The target was RNA polymerase sigma-D factor from Clostridium, possibly just one domain of it.

Target sequence: MTLKEKDKLKEEVVKKYIPLVKYIASRVIIGKTKYVEYEDLVGYGMVGLMDALEKFDESKGMKFSSYASIRIKGSMIDELRKNSPISKGAMDKLNK

Starting antibody Fv, numbered sequentially along each chain: VH: DVQLQESGPGLVKPSQSLSLTCTVTGYSITNGGFLNWIRQFPGNKLEWMGYIFKYGLTFYNPSLKSRISITRDTSKNQFFLQLNSVTTEDTATYYCAIKIGIKHYWGQGTLVTVSA VL: DIVLTQSPTIMSVSPGEKVTLTCSASSSLSHSRIYWYQQKPGSSPKVWIYSTSNLASGVPARFSGSGSGTSYSLTISSMEAEDAASYFCLQPNFLQSTFGGGTKLELK

Backbone model:
């Protein structure tokens, strides 16, 4: 796959799944606007999406959107834990 | 202490390519920051040009998308701008910048003049 | 695409006067927050206000930021000579960040 073909595939994936990433970011940001920005969460979630695309296994019977949602949210929460001024326990409650 | 320094030719002829380097110290560009290029025209208007992000993911201003390329070399802790097919309207001060959460770090800027 | 409009392009203000700089967005910024940059001649822009209303480190308390939806402002309660500068709003966005056109604030 050429660099140009890889870039075109990236654009198609972003266009298709950015609404899902934004939706998850809008849910995760609730109560956290003081120390994290929405656009940062979108960025973290996009990392999770790219990881999901690489690792998705159709043979396991899960829809990609369901699998990707787990990876997207996980990536957001992992980055929040690294840089949060509040405790891990308090963060876990907020993310529930 | 995060520091950014732009370098490259200050003069480029029309129809050629503009190439700039941002050298970063005090921060590893393999981390999760957004590595941006921004330019400022005569008359002070600012334009975000694009960024490169983790895993080499790039996003560009649609107005530049056919002409712009942003790349990085993690071994040298540098990232790069290439702008193709320049005209005199591309004359501007070019800045590299890194966004890490709410913190924004800017280079001092380098003037690039596009002239015959 | 979001367009940020700052008017007027130049504003002249006497010392001690209250200053209000505006930034209007072409559509609502419900989850995105804006930044304000201050720039003096010969220097790169500096973050002055982040996330709509938070002062960056070292910014005098006479500055404040507010806004929501499509309308945002930076206010100086009492103009000082050192506040003369260009001010830009920025809407950070994962896909495409957008700057306003800027307002040059001059001391009268």
């Amino acid at each position: 796959m050429t660099l140009k073909e890889k870039d075109k595939l990236k654009e198609e994936v972003v266009k298709k799944y950015i609404p899902l990433v934004k939706y998850i970011a809008s849910r995760v940001i609730i109560g956290k606007t003081k120390y994290v920005e929405y656009e940062d969460l979108v960025g973290y979630g996009m990392v999770g999406l790219m990881d999901a695309l690489e690792k998705f296994d159709e043979s396991k019977g899960m829809k990609f959107s369901s699998y990707a949602s787990i990876r997207i949210k996980g990536s957001m929460i992992d980055e929040l834990r690294k840089n949060s001024p509040i405790s891990k326990g308090a963060m876990d409650k907020l993310n529930k | 202490d995060v520091q950014l320094q732009e370098s490259g030719p200050g003069l480029v002829k029309p129809s050629q390519s503009l190439s700039l380097t941002c050298t970063v110290t005090g921060y590893s560009i393999t981390n999760g920051g957004f590595l941006n290029w921004i330019r400022q025209f005569p008359g002070n208007k600012l334009e975000w040009m694009g960024y490169i992000f983790k895993y080499g993911l790039t996003f560009y201003n649609p107005s530049l998308k056919s002409r712009i390329s942003i790349t990085r070399d993690t071994s040298k802790n540098q990232f790069f701008l290439q702008l193709n097919s320049v005209t005199t309207e591309d004359t501007a001060t070019y800045y590299c910048a890194i966004k890490i959460g709410i913190k924004h770090y800017w280079g001092q800027g380098t003037l690039v003049t596009v002239s015959a | 695409d979001i367009v940020l409009t700052q008017s007027p392009t130049i504003m002249s203000v006497s010392p001690g006067e209250k200053v209000t700089l505006t930034c209007s967005a072409s559509s609502s910024l419900s989850h995105s927050r804006i930044y304000w940059y201050q720039q003096k001649p010969g220097s790169s822009p500096k973050v002055w206000i982040y996330s709509t209303s938070n002062l960056a480190s070292g910014v005098p308390a006479r500055f404040s930021g507010s806004g929501s939806g499509t309308s945002y402002s930076l206010t100086i309660s009492s103009m000082e000579a050192e506040d003369a500068a260009s001010y830009f709003c920025l809407q950070p966005n994962f896909l495409q960040s957008t700057f306003g056109g800027g307002t040059k604030l001059e001391l009268k």

All structures and outcomes here were computed rather than measured, with each effect judged by comparing predicted interfaces.

The first design made VH G101R in CDR-H3, where the glycine only grazed target D40. Against the starting baseline, it likely tied on predicted binding. The arginine hydrogen-bonded to the backbone of target Y35 and N83 and rested against N83. Those contacts brought no evident gain, and the edit was not kept.

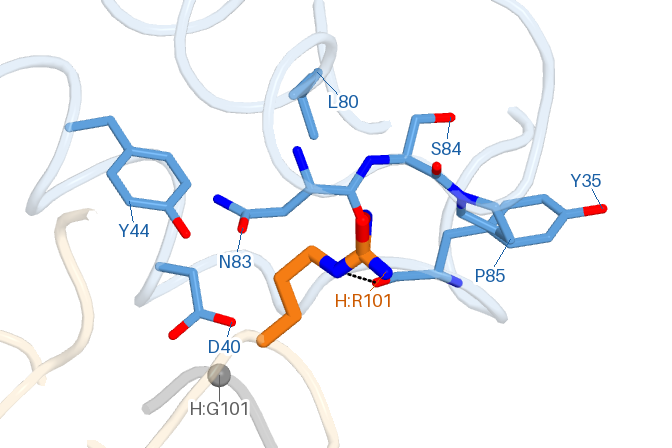
VH G101R near target Y35, D40 and N83, with the old side chain gray, the new one orange and target residues blue. The close-ups each come from a single predicted structure, whose polar contacts are dashed; a bond that most other predictions lack is treated as absent in the text.

Next came VL F94A in CDR-L3. The phenylalanine had lain against target I18, V42, G43 and M46, with its backbone hydrogen-bonded to E39. In the prediction, this mutant looked like an improvement, and it became the baseline. Alanine kept the backbone bond and the V42 contact. VH F53 left target G43, but VH F34, L57 and F59 gained contacts with target Y44, V47 and M46, respectively. Removing the ring probably let VH settle more comfortably against that helix.

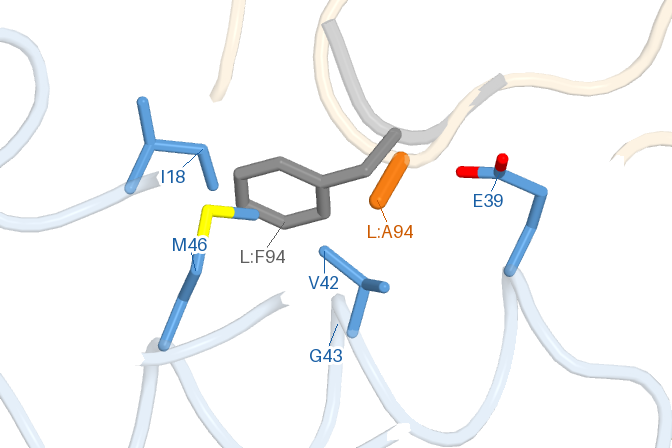
VL F94A beside target I18, E39, V42, G43 and M46.

VH L57I was then paired with VL P92S. The CDR-H2 leucine had packed against target M46 and V47, while the CDR-L3 proline merely brushed target E39. The variant was predicted to leave the binder less able to bind the target. The pose shifted, isoleucine only skimmed target K10 and M50, and serine stayed marginal to E39. Lost hydrophobic packing or altered loop shape could have been responsible.

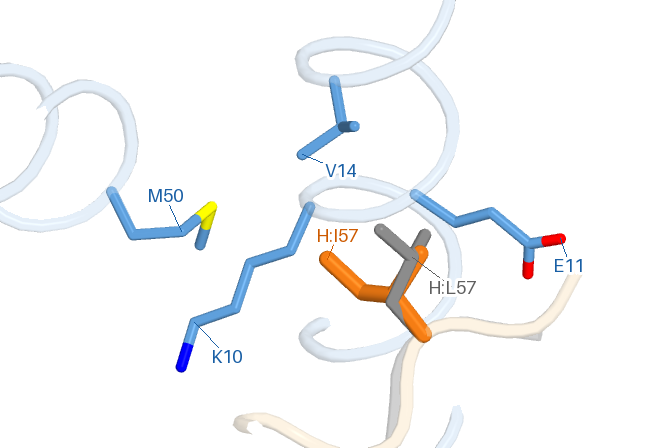
VH L57I near target K10 and M50, with the old binder laid onto the new pose.

In VH F53Y/VL H31I, the original CDR-H2 phenylalanine touched target Y44 and V47, and the CDR-L1 histidine touched target Y38. The modelled interaction was essentially unaffected, so the baseline stayed. Both replacements preserved that packing, and the tyrosine added hydrogen bonds to target E79 and N83. VH T58 lost its bond to target K10, however, so gains and losses may have cancelled.

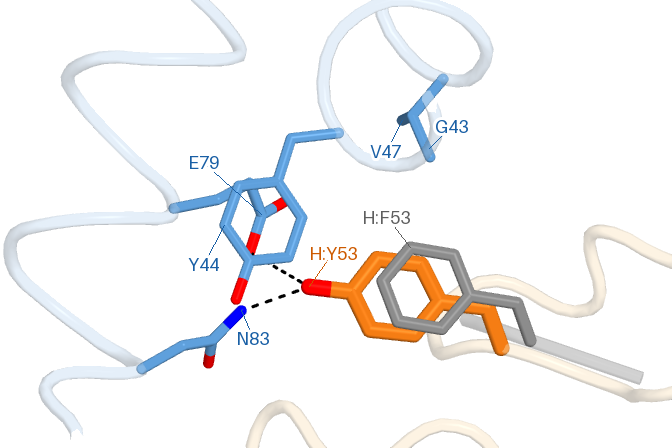
VH F53Y with target Y44, V47, E79 and N83.

VL P92G changed the proline at the fringe of target E39 on its own. Predicted binding got worse. Glycine was equally peripheral, but the pose moved, and VH L57, T58 and F59 lost their respective contacts with target V47, K10 and V14. Proline restricts its backbone, so it may have been holding CDR-L3 in a useful shape.

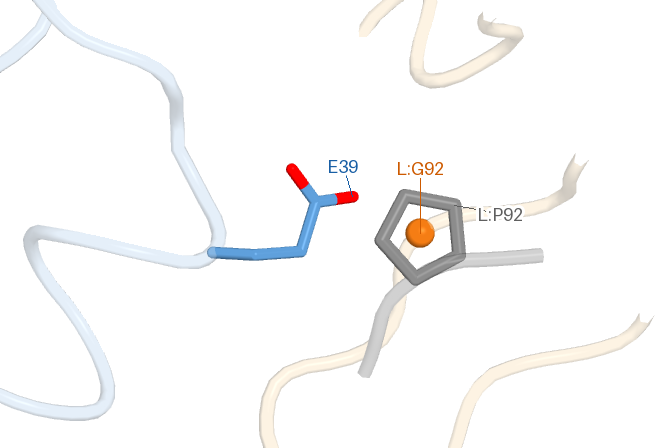
VL P92G near target E39.

VH K99R replaced a CDR-H3 lysine that formed salt bridges with target E37 and D40. With this edit, the binder was expected to bind about equally well, and it was set aside. Arginine bridged only to D40, while VH F53 regained target G43. Either positive side chain seemed to suit this acidic patch.

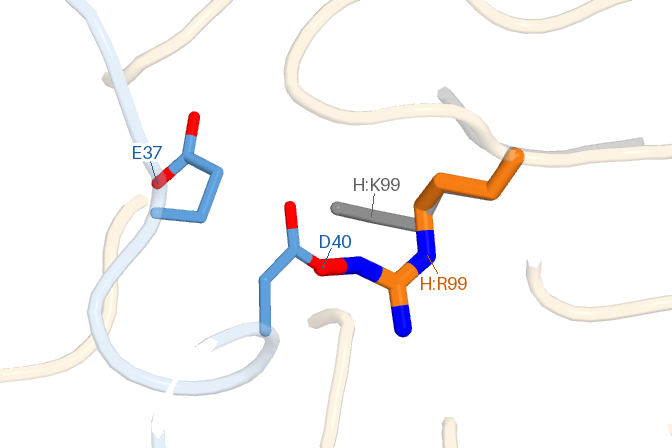
VH K99R beside target E37 and D40.

VL A94Y replaced the alanine that touched target V42 and bonded through its backbone to E39. Against the baseline, it likely lost on predicted binding. Tyrosine kept those contacts, reached target I18 and hydrogen-bonded to K22. Elsewhere, VH K99 and I102 let go of target E37, and VL L95 left target I18. A large ring here apparently made its own contacts at its neighbours' expense.

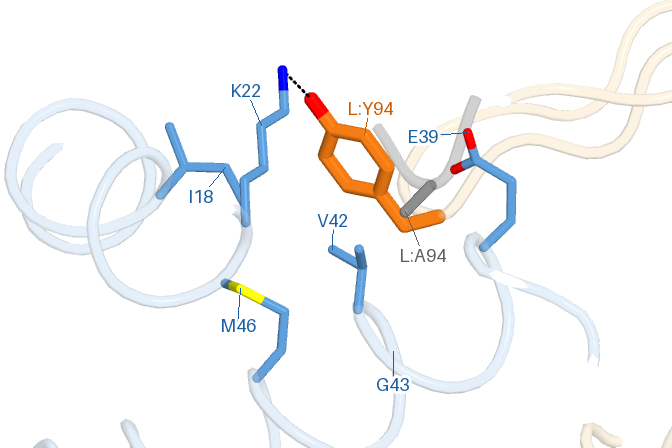
VL A94Y among target I18, K22, E39 and V42.

VL P92I returned to the proline that scarcely met target E39. This mutant looked like a step backward in the model. Isoleucine made no more contact than proline had, and VH T58 lost its hydrogen bond to target K10. The contacts explained little, but with both glycine and isoleucine faring worse, proline's backbone constraint seemed the likeliest reason.

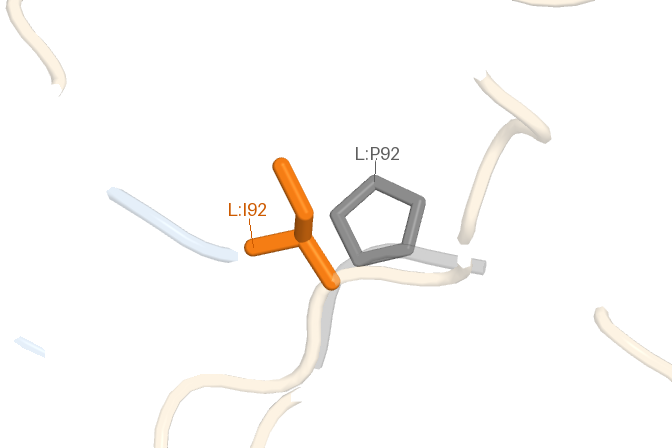
VL P92I, with no target residue close enough to be drawn.

VH I102L altered a CDR-H3 residue that leaned on target E37. The variant was predicted to leave the binder better able to bind, and it was carried forward alongside VL F94A. Leucine packed against target Y35 and V36 as well as E37. It is the same size as isoleucine but branches farther from the backbone, which probably fitted it more closely to this target loop.

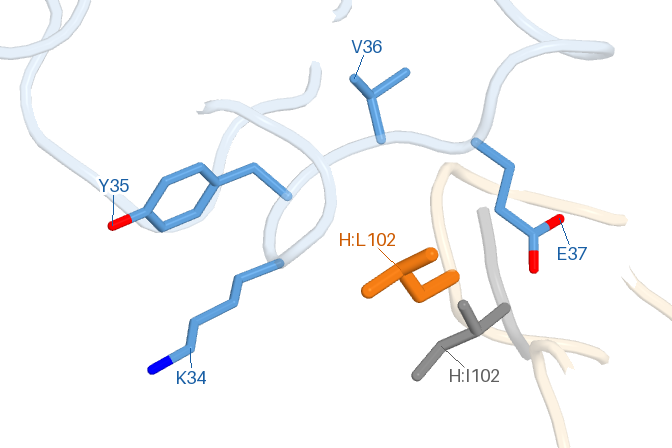
VH I102L against target Y35, V36 and E37.

The next design was VH F59W/VL S32G. The CDR-H2 phenylalanine covered target V14 and M46, and the CDR-L1 serine had no consistent partner in this baseline. The predicted interaction was about the same, and neither edit was kept. Tryptophan extended the packing to target K10 and E11, glycine made no steady contact, and VL L95 picked up target M46. There appeared to be room for a larger ring, though the pair gained nothing from it.

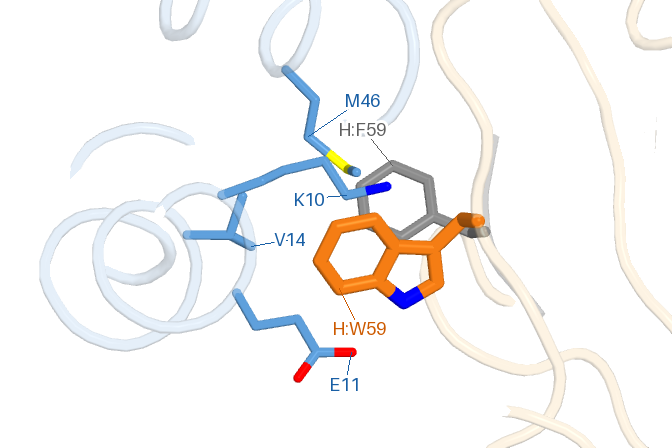
VH F59W with target K10, E11, V14 and M46.

VL A94M exchanged the alanine beside target E39 and V42 for a long, flexible side chain. Computed binding got worse. Methionine kept the backbone bond and spread over target V42, G43 and M46, while VH F59 lost M46 and VH K99 lost target E37. Phenylalanine, tyrosine and methionine had now all trailed alanine, suggesting that bulk itself was the difficulty.

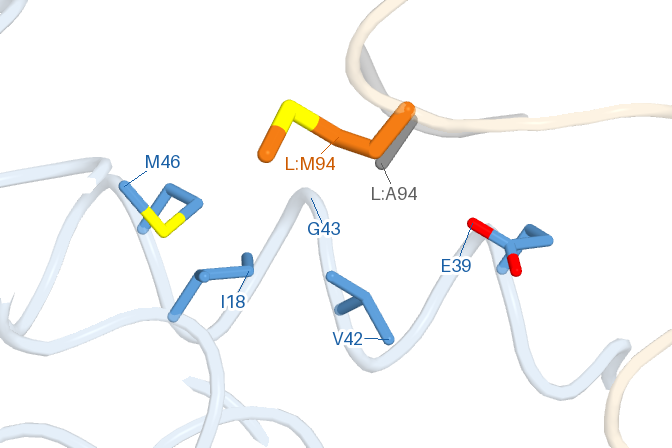
VL A94M beside target E39, V42, G43 and M46.

VH Y55F removed the hydroxyl from a CDR-H2 tyrosine resting on target V47. The edited binder was expected to bind just as well, leaving the baseline unchanged. Phenylalanine made the same contact, so the hydroxyl probably contributed little.

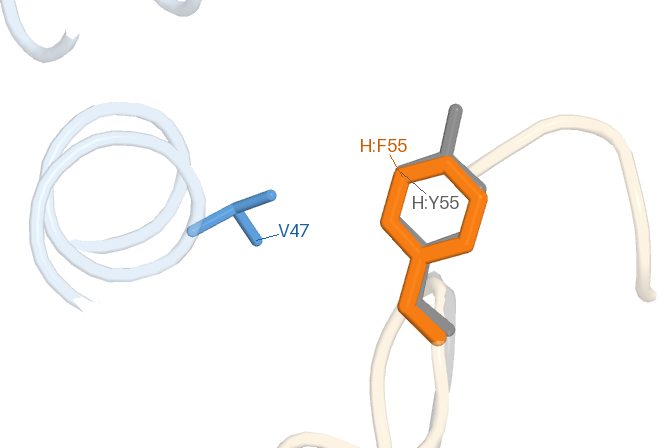
VH Y55F next to target V47.

VH Y55M/K99E changed both that tyrosine on target V47 and the lysine paired with target E37 and D40. Against the baseline, it likely lost on predicted binding by a wide margin. The model could not place the binder with confidence, so no new contacts could be read. Repulsion between the glutamate and the acidic patch was a plausible cause, although the methionine's share could not be separated.

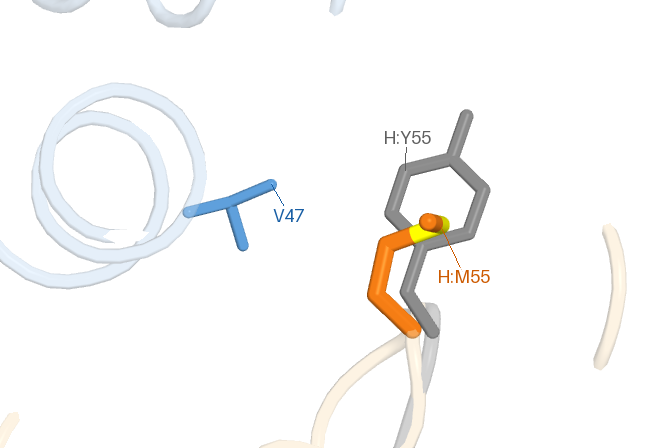
VH Y55M near target V47, with the variant laid onto the earlier design's pose.

VH K99R/G101R combined two earlier edits. The lysine had bridged to target E37 and D40, and the glycine lay lightly against target D40 and Y44. The double mutant looked like an improvement in the prediction and became the baseline. VH R99 held D40, while VH R101 packed against target N83 and hydrogen-bonded to the backbone of L80 and N83. VL R33 also gained packing with target E37 and bonds to the backbone of T33 and V36. Each edit alone had tied on an earlier baseline, so the benefit may have depended on their pairing or on the edits adopted since.

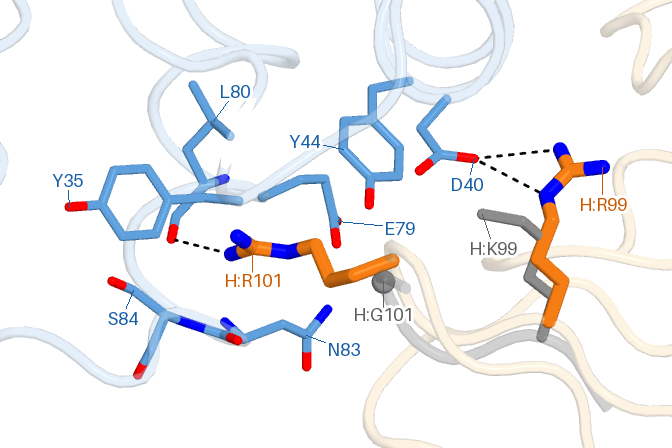
VH K99R/G101R with target D40, Y44, L80 and N83.

VL S32D/A94F came next. In this baseline the serine touched and hydrogen-bonded to target E39, and the alanine still met target E39 and V42. The variant was predicted to leave the binder far less able to bind. Aspartate found no stable partner, and phenylalanine reclaimed its original contacts. The pose shifted, with VH F34 losing target D40 and Y44, and VH F53 losing Y44. Renewed crowding and a negative charge near E39 could both have contributed.

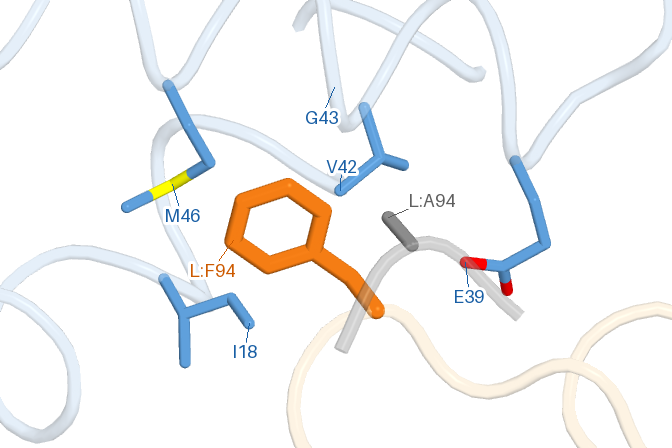
VL A94F beside target I18, V42, G43 and M46.

VH Y55L/VL S32D altered the tyrosine on target V47 and the serine bonded to target E39. The predicted interaction suffered badly. Leucine still reached V47, but aspartate again lacked a steady contact, and VL R33 lost its bonds to the backbone of target T33 and V36. The aspartate may have unsettled CDR-L1, though loss of the aromatic ring could also have mattered.

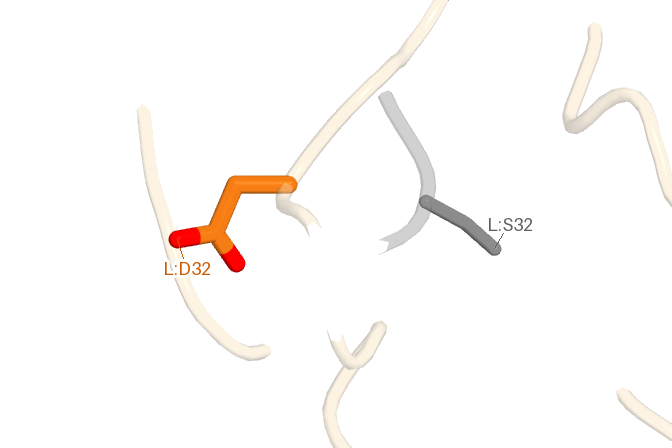
VL S32D, with the old binder laid onto the new pose and no target residue close enough to be drawn.

VH G33L/VL S32D changed a CDR-H1 glycine with no regular target contact, together with the same serine on target E39. Modelled binding stayed about where it was, and the baseline was retained. In a shifted pose, leucine packed against target D40, G43 and Y44, while VH F34 and F53 traded Y44 for M46. Aspartate formed a salt bridge with target K22 despite lying near the like-charged E39. It could evidently be accommodated, perhaps because the new contacts offset its cost.

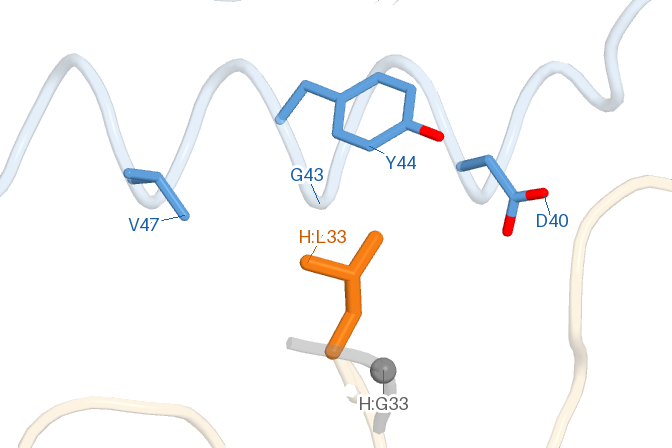
VH G33L by target D40, G43 and Y44, with the old binder laid onto the new pose.

VH L57F/L102R replaced the leucine on target M46 and V47 and the leucine on target Y35, V36 and E37. With these edits, the binder was expected to bind far worse. Phenylalanine touched target V47 and M50 instead. Arginine gave up Y35 and V36, packed against target K34, formed a salt bridge with E37 and bonded to the backbone of T33. VL R33 lost its hold on target T33 and V36, suggesting that the arginines competed for this loop, although neither edit was tested alone.

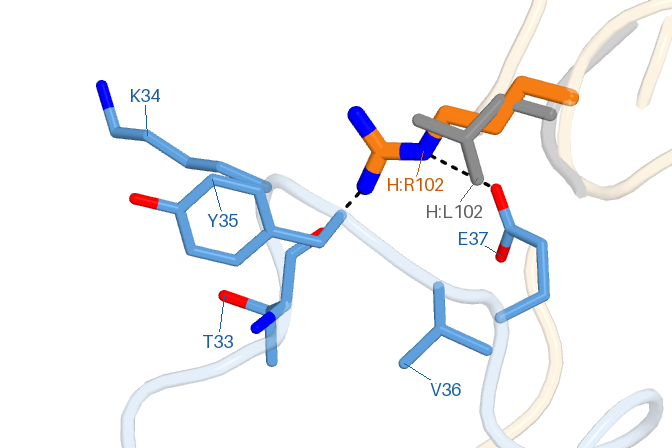
VH L102R along target T33, K34, Y35, V36 and E37.

The best design overall carried VH K99R/G101R/I102L and VL F94A. It had a confidently modelled interface and was predicted to bind far better than the starting antibody.

Final sequence: VH: DVQLQESGPGLVKPSQSLSLTCTVTGYSITNGGFLNWIRQFPGNKLEWMGYIFKYGLTFYNPSLKSRISITRDTSKNQFFLQLNSVTTEDTATYYCAIRIRLKHYWGQGTLVTVSA VL: DIVLTQSPTIMSVSPGEKVTLTCSASSSLSHSRIYWYQQKPGSSPKVWIYSTSNLASGVPARFSGSGSGTSYSLTISSMEAEDAASYFCLQPNALQSTFGGGTKLELK

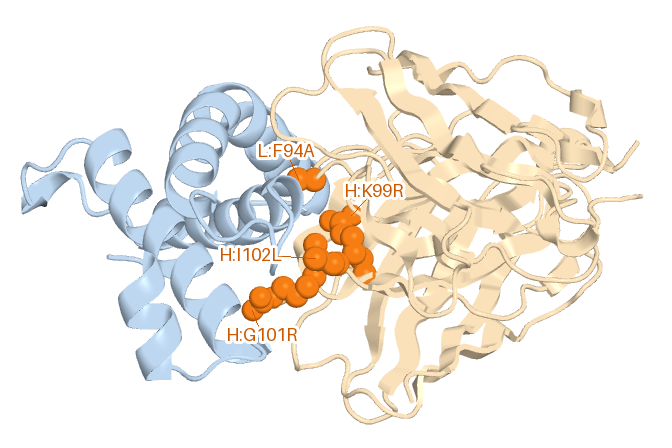
The whole final complex, with the target pale blue, the binder pale orange and side chains that differ from the start as orange spheres.

The predictions favored hydrophobic coverage of target G43, Y44, M46 and V47 and the neighbouring V14 and I18. Aromatic residues at VH 34, 53, 55 and 59 and leucines at VH 57 and VL 95 supplied it. VL 94 did best as alanine, whose small size seemed to leave room for that packing, and VL 92 did best as proline.

Around acidic target E37, E39 and D40, the predictions favored a positive charge at VH 99 and VL 33, with neutral hydrogen-bonding side chains at VL 32, 35 and 51. Leucine at VH 102 suited the target's Y35 to E37 loop, and arginine at VH 101, in company with VH R99, reached the backbone of target L80 and N83.

The clearest things to avoid were bulk at VL 94 and replacement of VL P92. Acidic residues at VH 99 or VL 32, arginine at VH 102 and substitutes for VH L57 also looked risky, though all were tried only in pairs. Throughout, extra contacts from one side chain were a poor guide unless the rest of the interface held.